Engineer: The target is the PTS system oligo-beta-mannoside-specific EIIA component from Terrabacteria group, possibly one domain of it.
Target sequence: MGELERVAFQIIAAVGEARSCYVEAIHAAKEHDFGRAQELMDKGEQEFYRGHDAHTGLIQREAGGDPIAMNLMLAHAEDQLMSAETFRAVAVELIDMCKCLPEA
Starting nanobody (VHH): EVQLQASGGGFVQPGGSLRLSCAASGYIIRLNNIGWFRQAPGKEREFVSAIRYLSSDDTYYADSVKGRFTISRDNSKNTVYLQMNSLRAEDTATYYCAPTLIPDGEVTPLPYYYWGQGTQVTVSS

In silico complex, binder last:
């Protein structure tokens, strides 16, 4: 497995963890456990930025004159980062909506 | 592009007060933990205060400012405030605000956040 593929897998895995945390945060909010929801959102952000750190390393390498050959794995890693950012914003809105709903 | 705008600095005598403002697009303030940091000349940037986005009661303060500074959020104005009372000479610094991570109560700015110019607070005797 090449270095670029290892970095791409690292990004995809971190983003997957982030997304799982965001989904769990929404589930906690549906149960009106907003403390746990906030903790899960924080954990998800931590995982997201771990993946973002790996991605930034590739950007810095390319800016330094060492071009990165694009492949489908890297393209997928890029779209996963963007998807997770969008999903987080939606998760925050859904959690806020849960606060407006009556408890079961 | 995420950039927060800090303002409200100025010159003040010891014991005085200032209120700093941190503004951005509405979604950035609503969607993020926000922290205040400061940097005096020749020193490293240090944490001052932070507030979480899902609970307005979830606030954090550096020991050096507890009891003197109060952080708050006004979502209707898309702004976070830092009320600074009982100012001291050692509070002299450029103040910055940034989105933050607070996973275990330790506040850090988001990685790769591009810091704006900040706002100067000078406490002179």
């Amino acid at each position: 497995m090449g270095e670029l593929e290892r970095v791409a897998f690292q990004i995809i895995a971190a983003v997957g963890e982030a997304r799982s945390c965001y989904v769990e945060a929404i589930h906690a909010a549906k149960e009106h456990d907003f403390g746990r929801a906030q903790e899960l959102m924080d954990k998800g952000e931590q995982e997201f930025y771990r993946g973002h750190d790996a991605h930034t390393g590739l950007i810095q390498r390319e800016a330094g004159g060492d071009p990165i050959a694009m492949n489908l794995m890297l393209a997928h890693a890029e779209d996963q980062l963007m998807s997770a950012e969008t999903f987080r914003a939606v998760a925050v809105e859904l959690i806020d909506m849960c606060k407006c709903l009556p408890e079961a | 592009e995420v950039q927060l705008q800090a303002s409200g600095g100025g010159f003040v005598q010891p014991g005085g007060s200032l209120r700093l403002s941190c503004a951005a697009s509405g979604y950035i303030i609503r969607l993020n933990n926000i922290g205040w940091f400061r940097q005096a000349p020749g020193k490293e940037r240090e944490f001052v205060s932070a507030i979480r986005y899902l609970s307005s009661d979830d606030t954090y303060y550096a020991d050096s400012v507890k009891g003197r500074f109060t952080i708050s959020r006004d979502n209707s104005k898309n702004t976070v405030y830092l009320q600074m009372n009982s100012l001291r000479a050692e509070d002299t610094a450029t103040y910055y605000c940034a989105p933050t991570l607070i996973p275990d109560g330790e506040v850090t700015p988001l990685p790769y956040y591009y810091w704006g110019q900040g706002t100067q607070v000078t406490v002179s005797s």
Structures and binding outcomes alike are computed here, and nothing has been measured. The first variant carries one replacement in CDR2, D57S, counting residues sequentially along the chain. How does it compare with the starting design?

Analyst: It ranks worse, so the starting design remains the reference. The replacement trades a negatively charged side chain for a small, polar, neutral one. Neither version gives a predicted complex settled enough to trust, so no contact at 57 can be read, and the reason stays open.

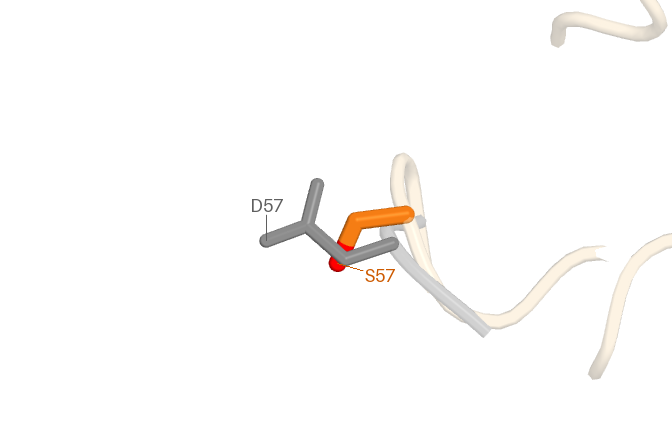
Close-up of D57S, with the old side chain in gray and the new one in orange; target residues would be blue, but none is close enough to be drawn. In every panel, a dashed line is a polar contact in that particular model; the text counts only contacts that most of the models share.

Engineer: Next come three replacements together: N33Y in CDR1, with R52I and Y53W in CDR2. What does the calculation say?

Analyst: The trio is disfavored by the calculation, and the reference stands. The variant gains aromatic bulk at 33 and 53 and loses a positive charge at 52. With no dependable pose before or after, the contacts can't say which replacement hurts, or whether all three do.

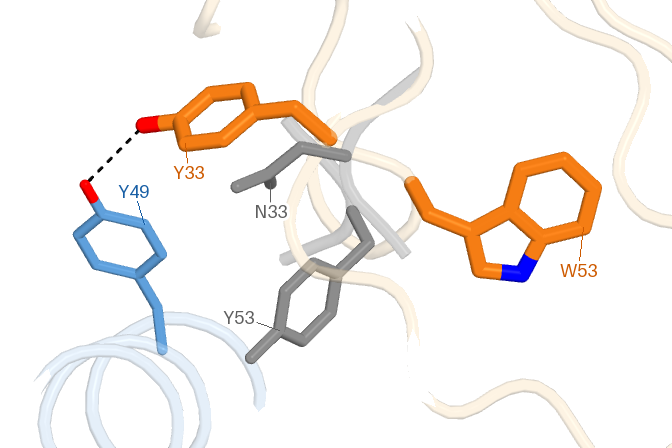
Close-up of N33Y and Y53W, with the target's Y49 drawn.

Engineer: Now CDR3, where L101T swaps a greasy side chain for a smaller one with a hydroxyl. Where does that land?

Analyst: It is inferior by the score, and L101 stays. The binding arrangement is still unresolved on both sides of the change. Leucine offers more hydrophobic surface than threonine, which may matter here, but no contact yet shows it.

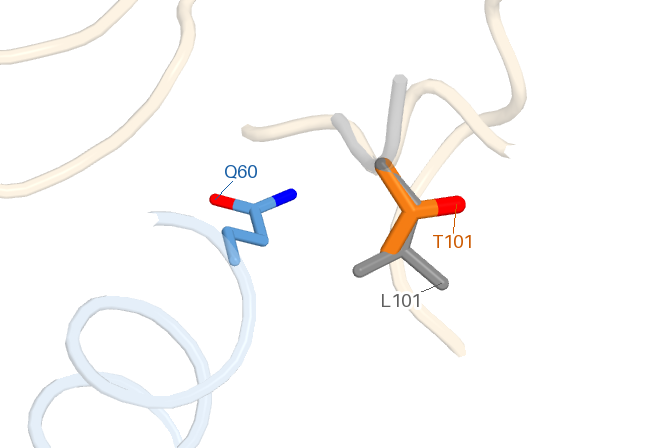
Close-up of L101T, with the target's Q60 drawn.

Engineer: Another group of three touches every CDR: L31D in CDR1, L54T in CDR2 and L101R in CDR3. How does it do?

Analyst: This variant is predicted to weaken binding, and none of its replacements is carried forward. All three remove a leucine, putting in an acid, a small polar residue and a base. The loss of greasy surface is a plausible cause, but the pose is uncertain and the effects can't be separated.

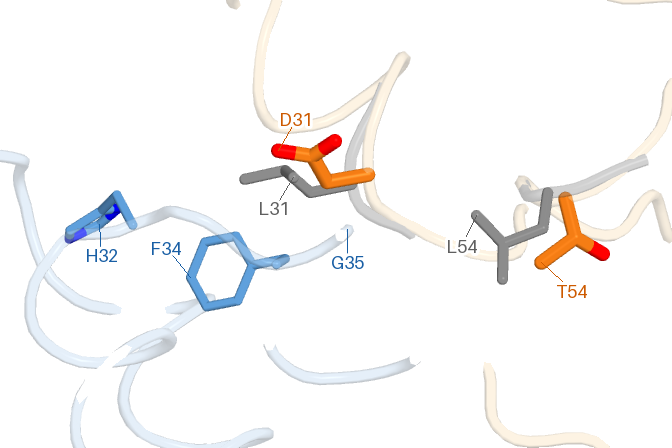
Close-up of L31D and L54T, with the target's H32, F34 and G35 drawn.

Engineer: R52 comes up again, this time alone, as R52H. Does histidine serve?

Analyst: It ranks worse, and the arginine stays. Histidine is shorter and usually carries less positive charge, so a weaker attraction to acidic target residues is one possible reading. Without a reliable pose, that remains a guess.

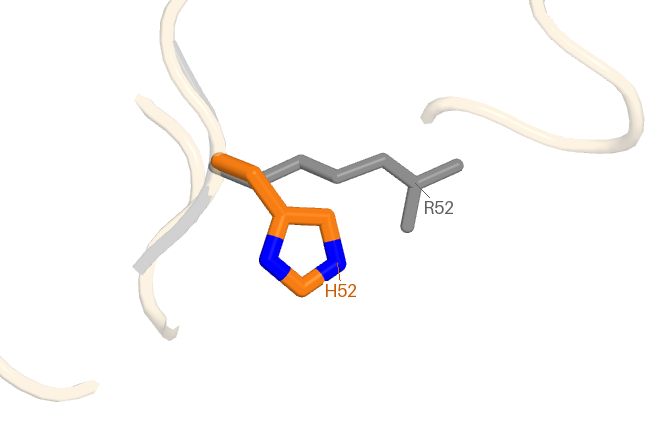
Close-up of R52H, with no target residue near enough to be drawn.

Engineer: Y112, late in CDR3, becomes glycine in the next variant: Y112G. What happens?

Analyst: It comes out about level with the reference, so the tyrosine is kept. Glycine removes the whole aromatic side chain. That this costs nothing suggests the tyrosine isn't yet doing useful work in the model, which still has no trustworthy pose.

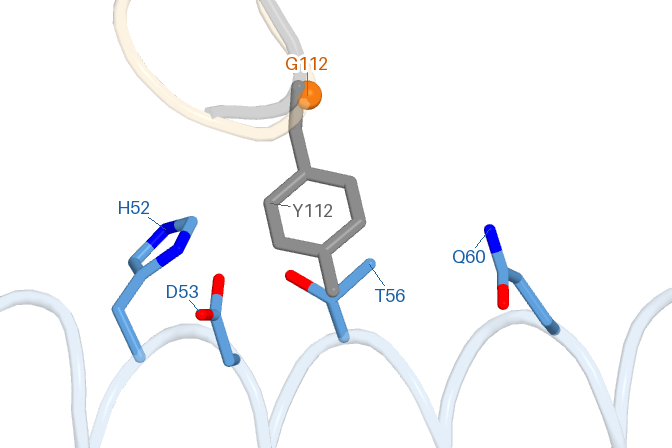
Close-up of Y112G, with the target's H52, D53, T56 and Q60 drawn.

Engineer: The same position is then given an acid, Y112E. Better, worse or the same?

Analyst: It ranks better, and E112 enters the reference. A confident pose now appears, in which E112 packs against the target's T56. That contact is modest, and the earlier model offers nothing to compare it with, so why glutamate helps isn't clear.

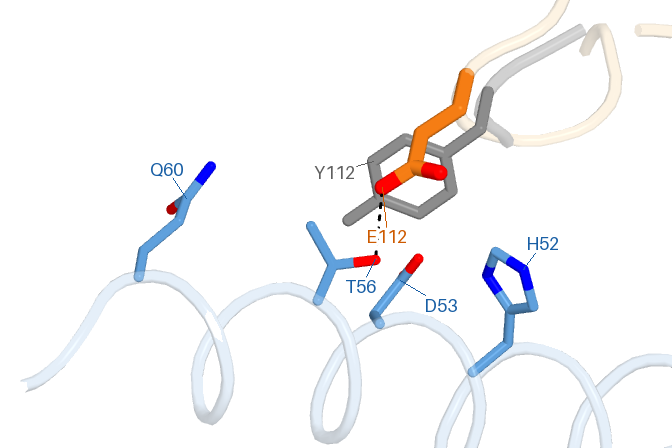
Close-up of Y112E, with the target's H52, D53, T56 and Q60 drawn.

Engineer: On that background, I29L exchanges one greasy CDR1 residue for another of the same size. Does so small a change register?

Analyst: It does: the variant is superior by the score, and L29 is carried forward. Residue 29 has no steady contact with the target in either form. The differences lie in CDR2, where R52 gains a salt bridge with the target's E39, the backbone of Y53 gains a hydrogen bond to Q38, and L54 shifts its packing from M41 to A37. The effect is probably indirect, through the shape of the loops.

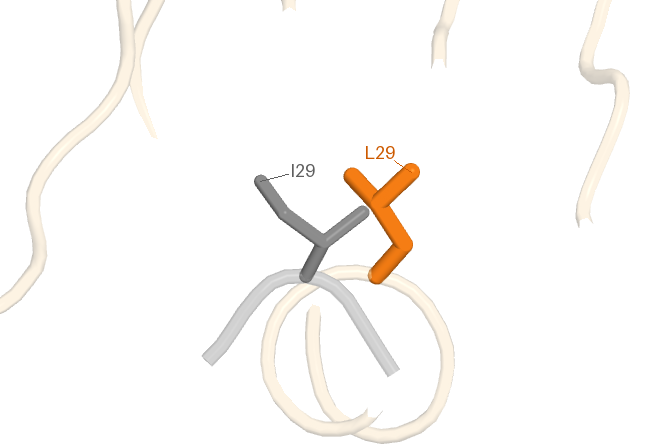
Close-up of I29L, with no target residue near enough to be drawn.

Engineer: Three replacements follow: S56P in CDR2, plus P103L and E112Y in CDR3. The last restores the original tyrosine. How does the set fare?

Analyst: It is favored by the calculation, and all three join the reference. E112 had a hydrogen bond to T56 but sat close to the target's D53, acid beside acid. Y112 instead packs on Y49 and H52 and hydrogen-bonds to D53. L103 extends the old proline's contact with Q46 to D42 and K43. P56 touches nothing steadily. Elsewhere, Y53 gains packing on Q38 and a hydrogen bond to R88, while L54 moves back from A37 to M41. Relief of the charge clash at 112 is a likely contributor, but the replacements came together and none can claim the credit.

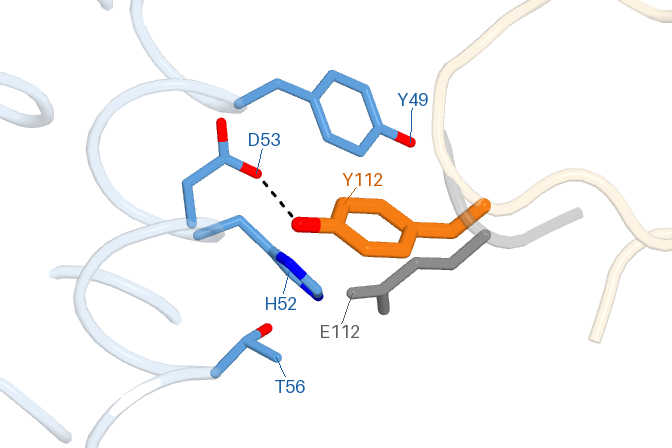
Close-up of E112Y, with the target's Y49, H52, D53 and T56 drawn.

Engineer: In CDR1, L31 packs on the target's A89 and V92, and its backbone hydrogen-bonds to R88. What does L31Y do there?

Analyst: No real change: it ranks about even, and leucine stays. Y31 keeps all of those contacts and adds a hydrogen bond to E93. The extra bond brings no predicted gain, so the shared hydrophobic packing may be what counts.

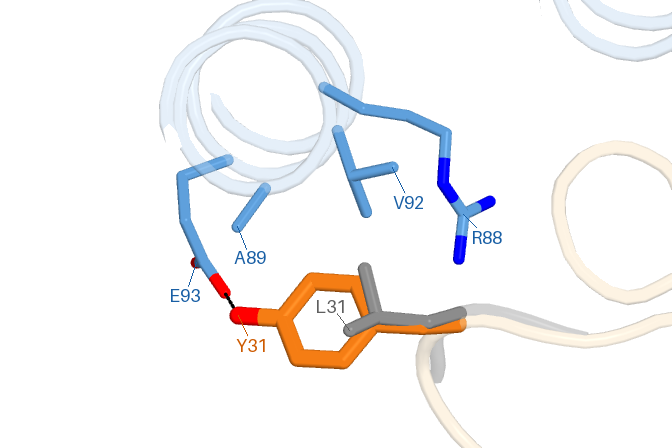
Close-up of L31Y, with the target's R88, A89, V92 and E93 drawn.

Engineer: I102 in CDR3 holds the target's D42 through a backbone hydrogen bond. The replacement is I102K, which places a positive charge near acids. The result?

Analyst: It ranks far worse, and I102 remains. K102 only grazes E39 and D42, and the backbone bond to D42 is gone. Y53 also loses its hydrogen bond to R88. Opposite charge nearby evidently doesn't make up for these losses in the model.

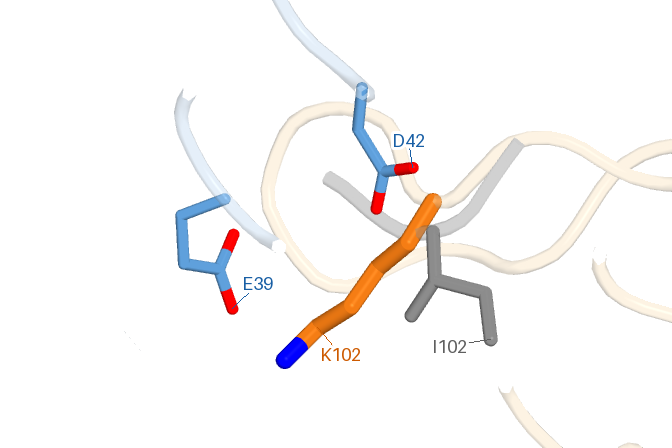
Close-up of I102K, with the target's E39 and D42 drawn.

Engineer: Back to 31, with an acid in place of the leucine: L31D, now as a single replacement. How is it scored?

Analyst: It is strongly disfavored by the calculation, and L31 is retained. The confident pose disappears, and with it the leucine's packing on A89 and V92. A small charged side chain is a poor partner for those hydrophobic residues, which probably explains much of the drop.

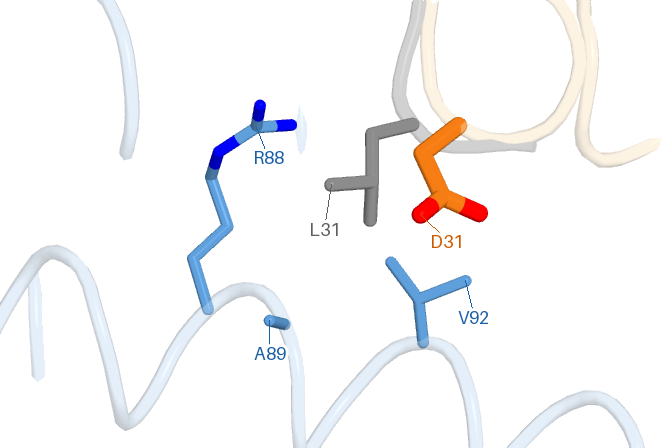
Close-up of L31D, the variant laid onto the earlier design's pose, with the target's R88, A89 and V92 drawn.

Engineer: Its neighbor N32 lies at the edge of the contact, near R88. What does the larger, aromatic N32Y bring?

Analyst: It is inferior by the score, so N32 stays. Y32 makes no more of R88 than asparagine did. Elsewhere, L110 gains packing on the target's E45, but I102 loses its backbone hydrogen bond to D42. The added bulk may disturb the loops without earning a contact of its own.

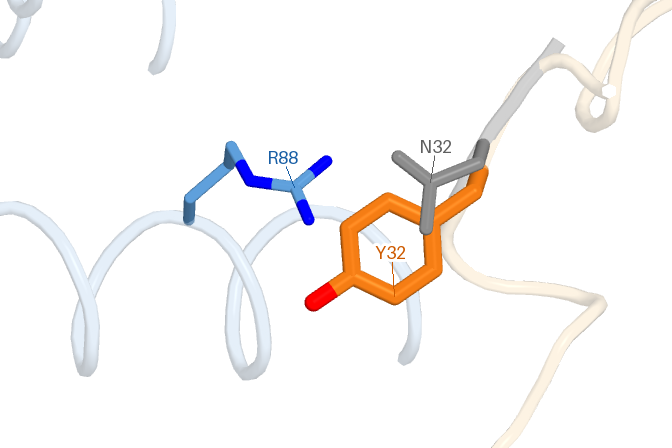
Close-up of N32Y, with the target's R88 drawn.

Engineer: Y53F removes just one hydroxyl from a CDR2 residue that packs on Q38 and V92 and hydrogen-bonds to R88. Does that matter?

Analyst: It is predicted to weaken binding, and Y53 is kept. F53 still packs on Q38 and V92, but the hydrogen bond to R88 is lost, as is the backbone's bond to Q38. Y112 picks up packing on T56, which doesn't offset the change. The missing hydroxyl is the simplest explanation, since phenylalanine has nothing to offer R88 in its place.

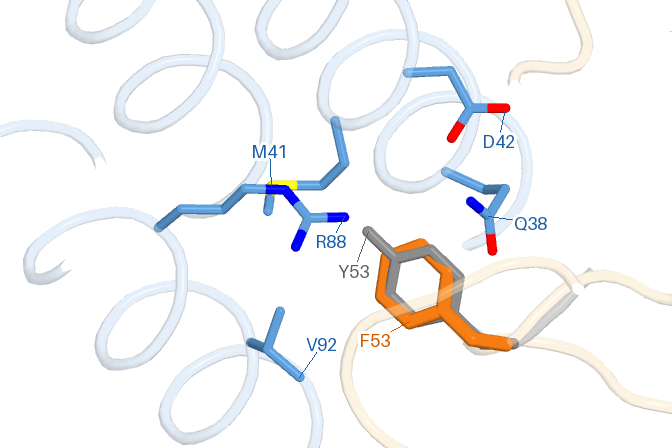
Close-up of Y53F, with the target's Q38, M41, D42, R88 and V92 drawn.

Engineer: R30 in CDR1 forms a salt bridge with the target's E93. How does the greasy R30I compare?

Analyst: It ranks worse, and the arginine stays. I30 has only slight contact with V92 and E93, and the salt bridge is gone. Y112 again gains packing on T56, without rescuing the variant. Isoleucine carries no charge to pair with E93, a plausible source of the loss.

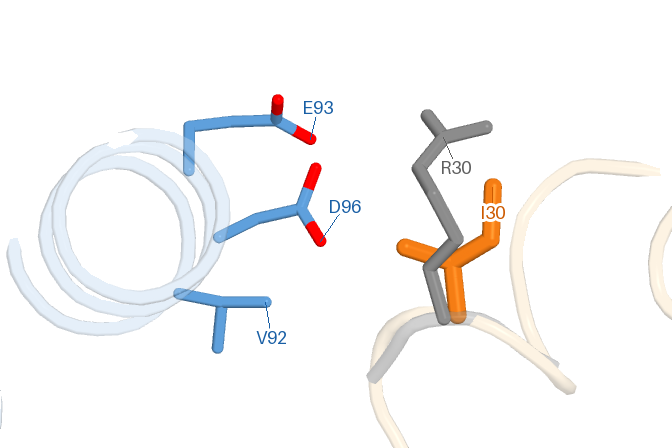
Close-up of R30I, with the target's V92, E93 and D96 drawn.

Engineer: The next variant has L29I in CDR1, P56G in CDR2 and D104N in CDR3. None of these residues has a steady target contact in the reference. What is the outcome?

Analyst: Far inferior by the score, and the reference is unchanged. The new residues make no steady contacts either, and the one listed difference, S55 packing on Q38, is a gain. The contacts therefore don't explain the result. Glycine is much more flexible than proline, so a looser CDR2 is possible, but the three effects can't be separated.

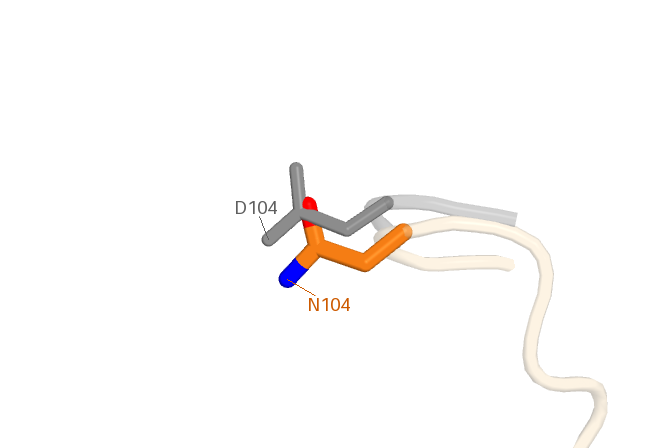
Close-up of D104N, with no target residue near enough to be drawn.

Engineer: L29I returns alongside two CDR3 replacements, T100V and P109G. These positions don't steadily touch the target either. How does this set rank?

Analyst: Far worse, and nothing is carried forward. The model no longer settles on a confident pose. Since the original residues make no steady contacts, the cause may lie in loop shape, though which replacement matters is unknown.

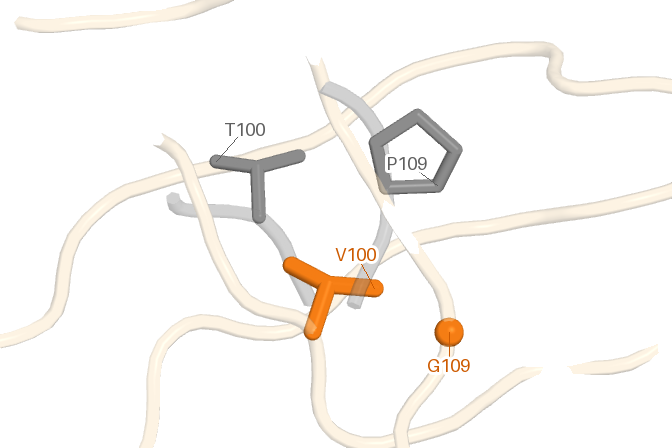
Close-up of T100V and P109G, with no target residue near enough to be drawn.

Engineer: Y112 now packs on Y49 and H52 and hydrogen-bonds to D53. What if it becomes a smaller polar residue, Y112N?

Analyst: Binding is predicted to weaken greatly, and Y112 stays. N112 barely reaches D53, and the packing on Y49 and H52 is lost. Asparagine has no aromatic ring and is much smaller, which fits the loss of those contacts.

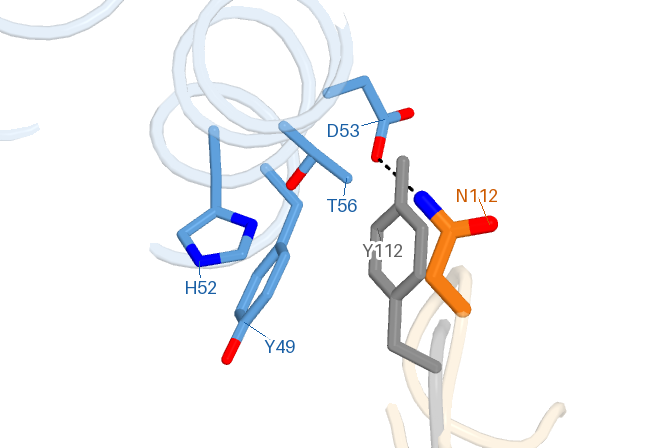
Close-up of Y112N, with the target's Y49, H52, D53 and T56 drawn.

Engineer: L54 in CDR2 packs on Q38, M41 and I95, while its backbone hydrogen-bonds to Q38 and K99. How does L54E do?

Analyst: It is heavily disfavored by the calculation, and L54 is retained. The confident pose is lost altogether. A charged glutamate is poorly suited to the hydrophobic M41 and I95, the likeliest reason from the contacts.

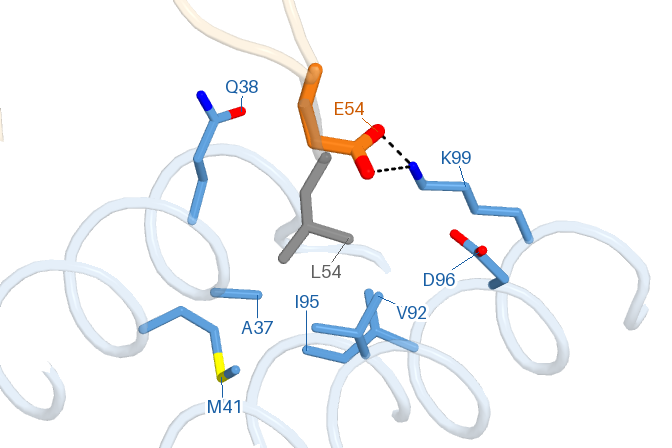
Close-up of L54E, with the target's A37, Q38, M41, V92, I95, D96 and K99 drawn.

Engineer: Which design stands at the end, and how does it differ from the start?

Analyst: The reference set by S56P, P103L and E112Y is the overall best, and it ranks far better than the start. It differs by I29L, S56P and P103L, since 112 is tyrosine again. Its predicted interface is only moderately confident.
Best design: EVQLQASGGGFVQPGGSLRLSCAASGYILRLNNIGWFRQAPGKEREFVSAIRYLSPDDTYYADSVKGRFTISRDNSKNTVYLQMNSLRAEDTATYYCAPTLILDGEVTPLPYYYWGQGTQVTVSS

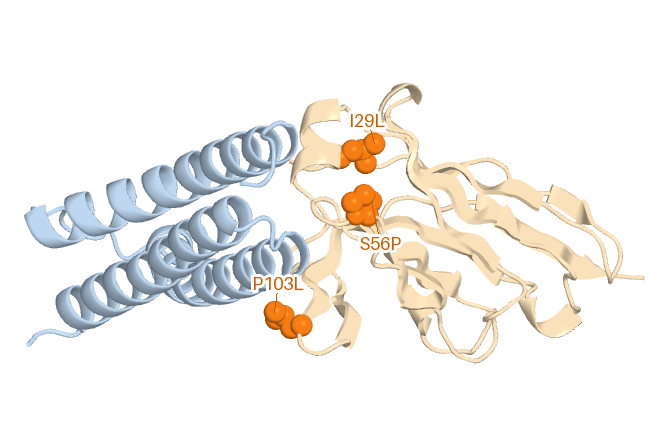
The whole final complex, target in pale blue and binder in pale orange, with the side chains that differ from the start as orange spheres.

Engineer: So what does this target want from a binder?

Analyst: The predictions favor greasy side chains set among well-placed polar contacts. L54 should stay hydrophobic to pack against M41 and I95. Position 31 needs a side chain that packs on A89 and V92: leucine and tyrosine rank alike, while aspartate fails. At 112, tyrosine suits Y49, H52 and D53, and asparagine is far too little. Glutamate did beat tyrosine there in the starting design, so that preference depends on the background.

Engineer: And the polar and charged positions?

Analyst: Arginine is favored at 30, where it pairs with E93, and at 52, where it pairs with D42 in the final model. The evidence at 52 is weaker, because its variants were compared before a confident pose existed. Y53 needs both its ring and its hydroxyl. I102 is best left alone, as its backbone holds D42 and lysine disrupts that. L101 packs on E45 and Q46, and threonine ranks worse. L103 reaches D42, K43 and Q46, though its benefit was never isolated.

Engineer: What should be avoided?

Analyst: Avoid acids at 31 and 54, where the target offers hydrophobic surface, and don't expect a positive charge near its acids to be enough by itself. Extra bulk at 32 isn't favored either. Residues that don't touch the target deserve care too: I29L helped without any contact, and the sets altering 29, 56 and 104, or 29, 100 and 109, did badly for reasons the contacts leave unsettled.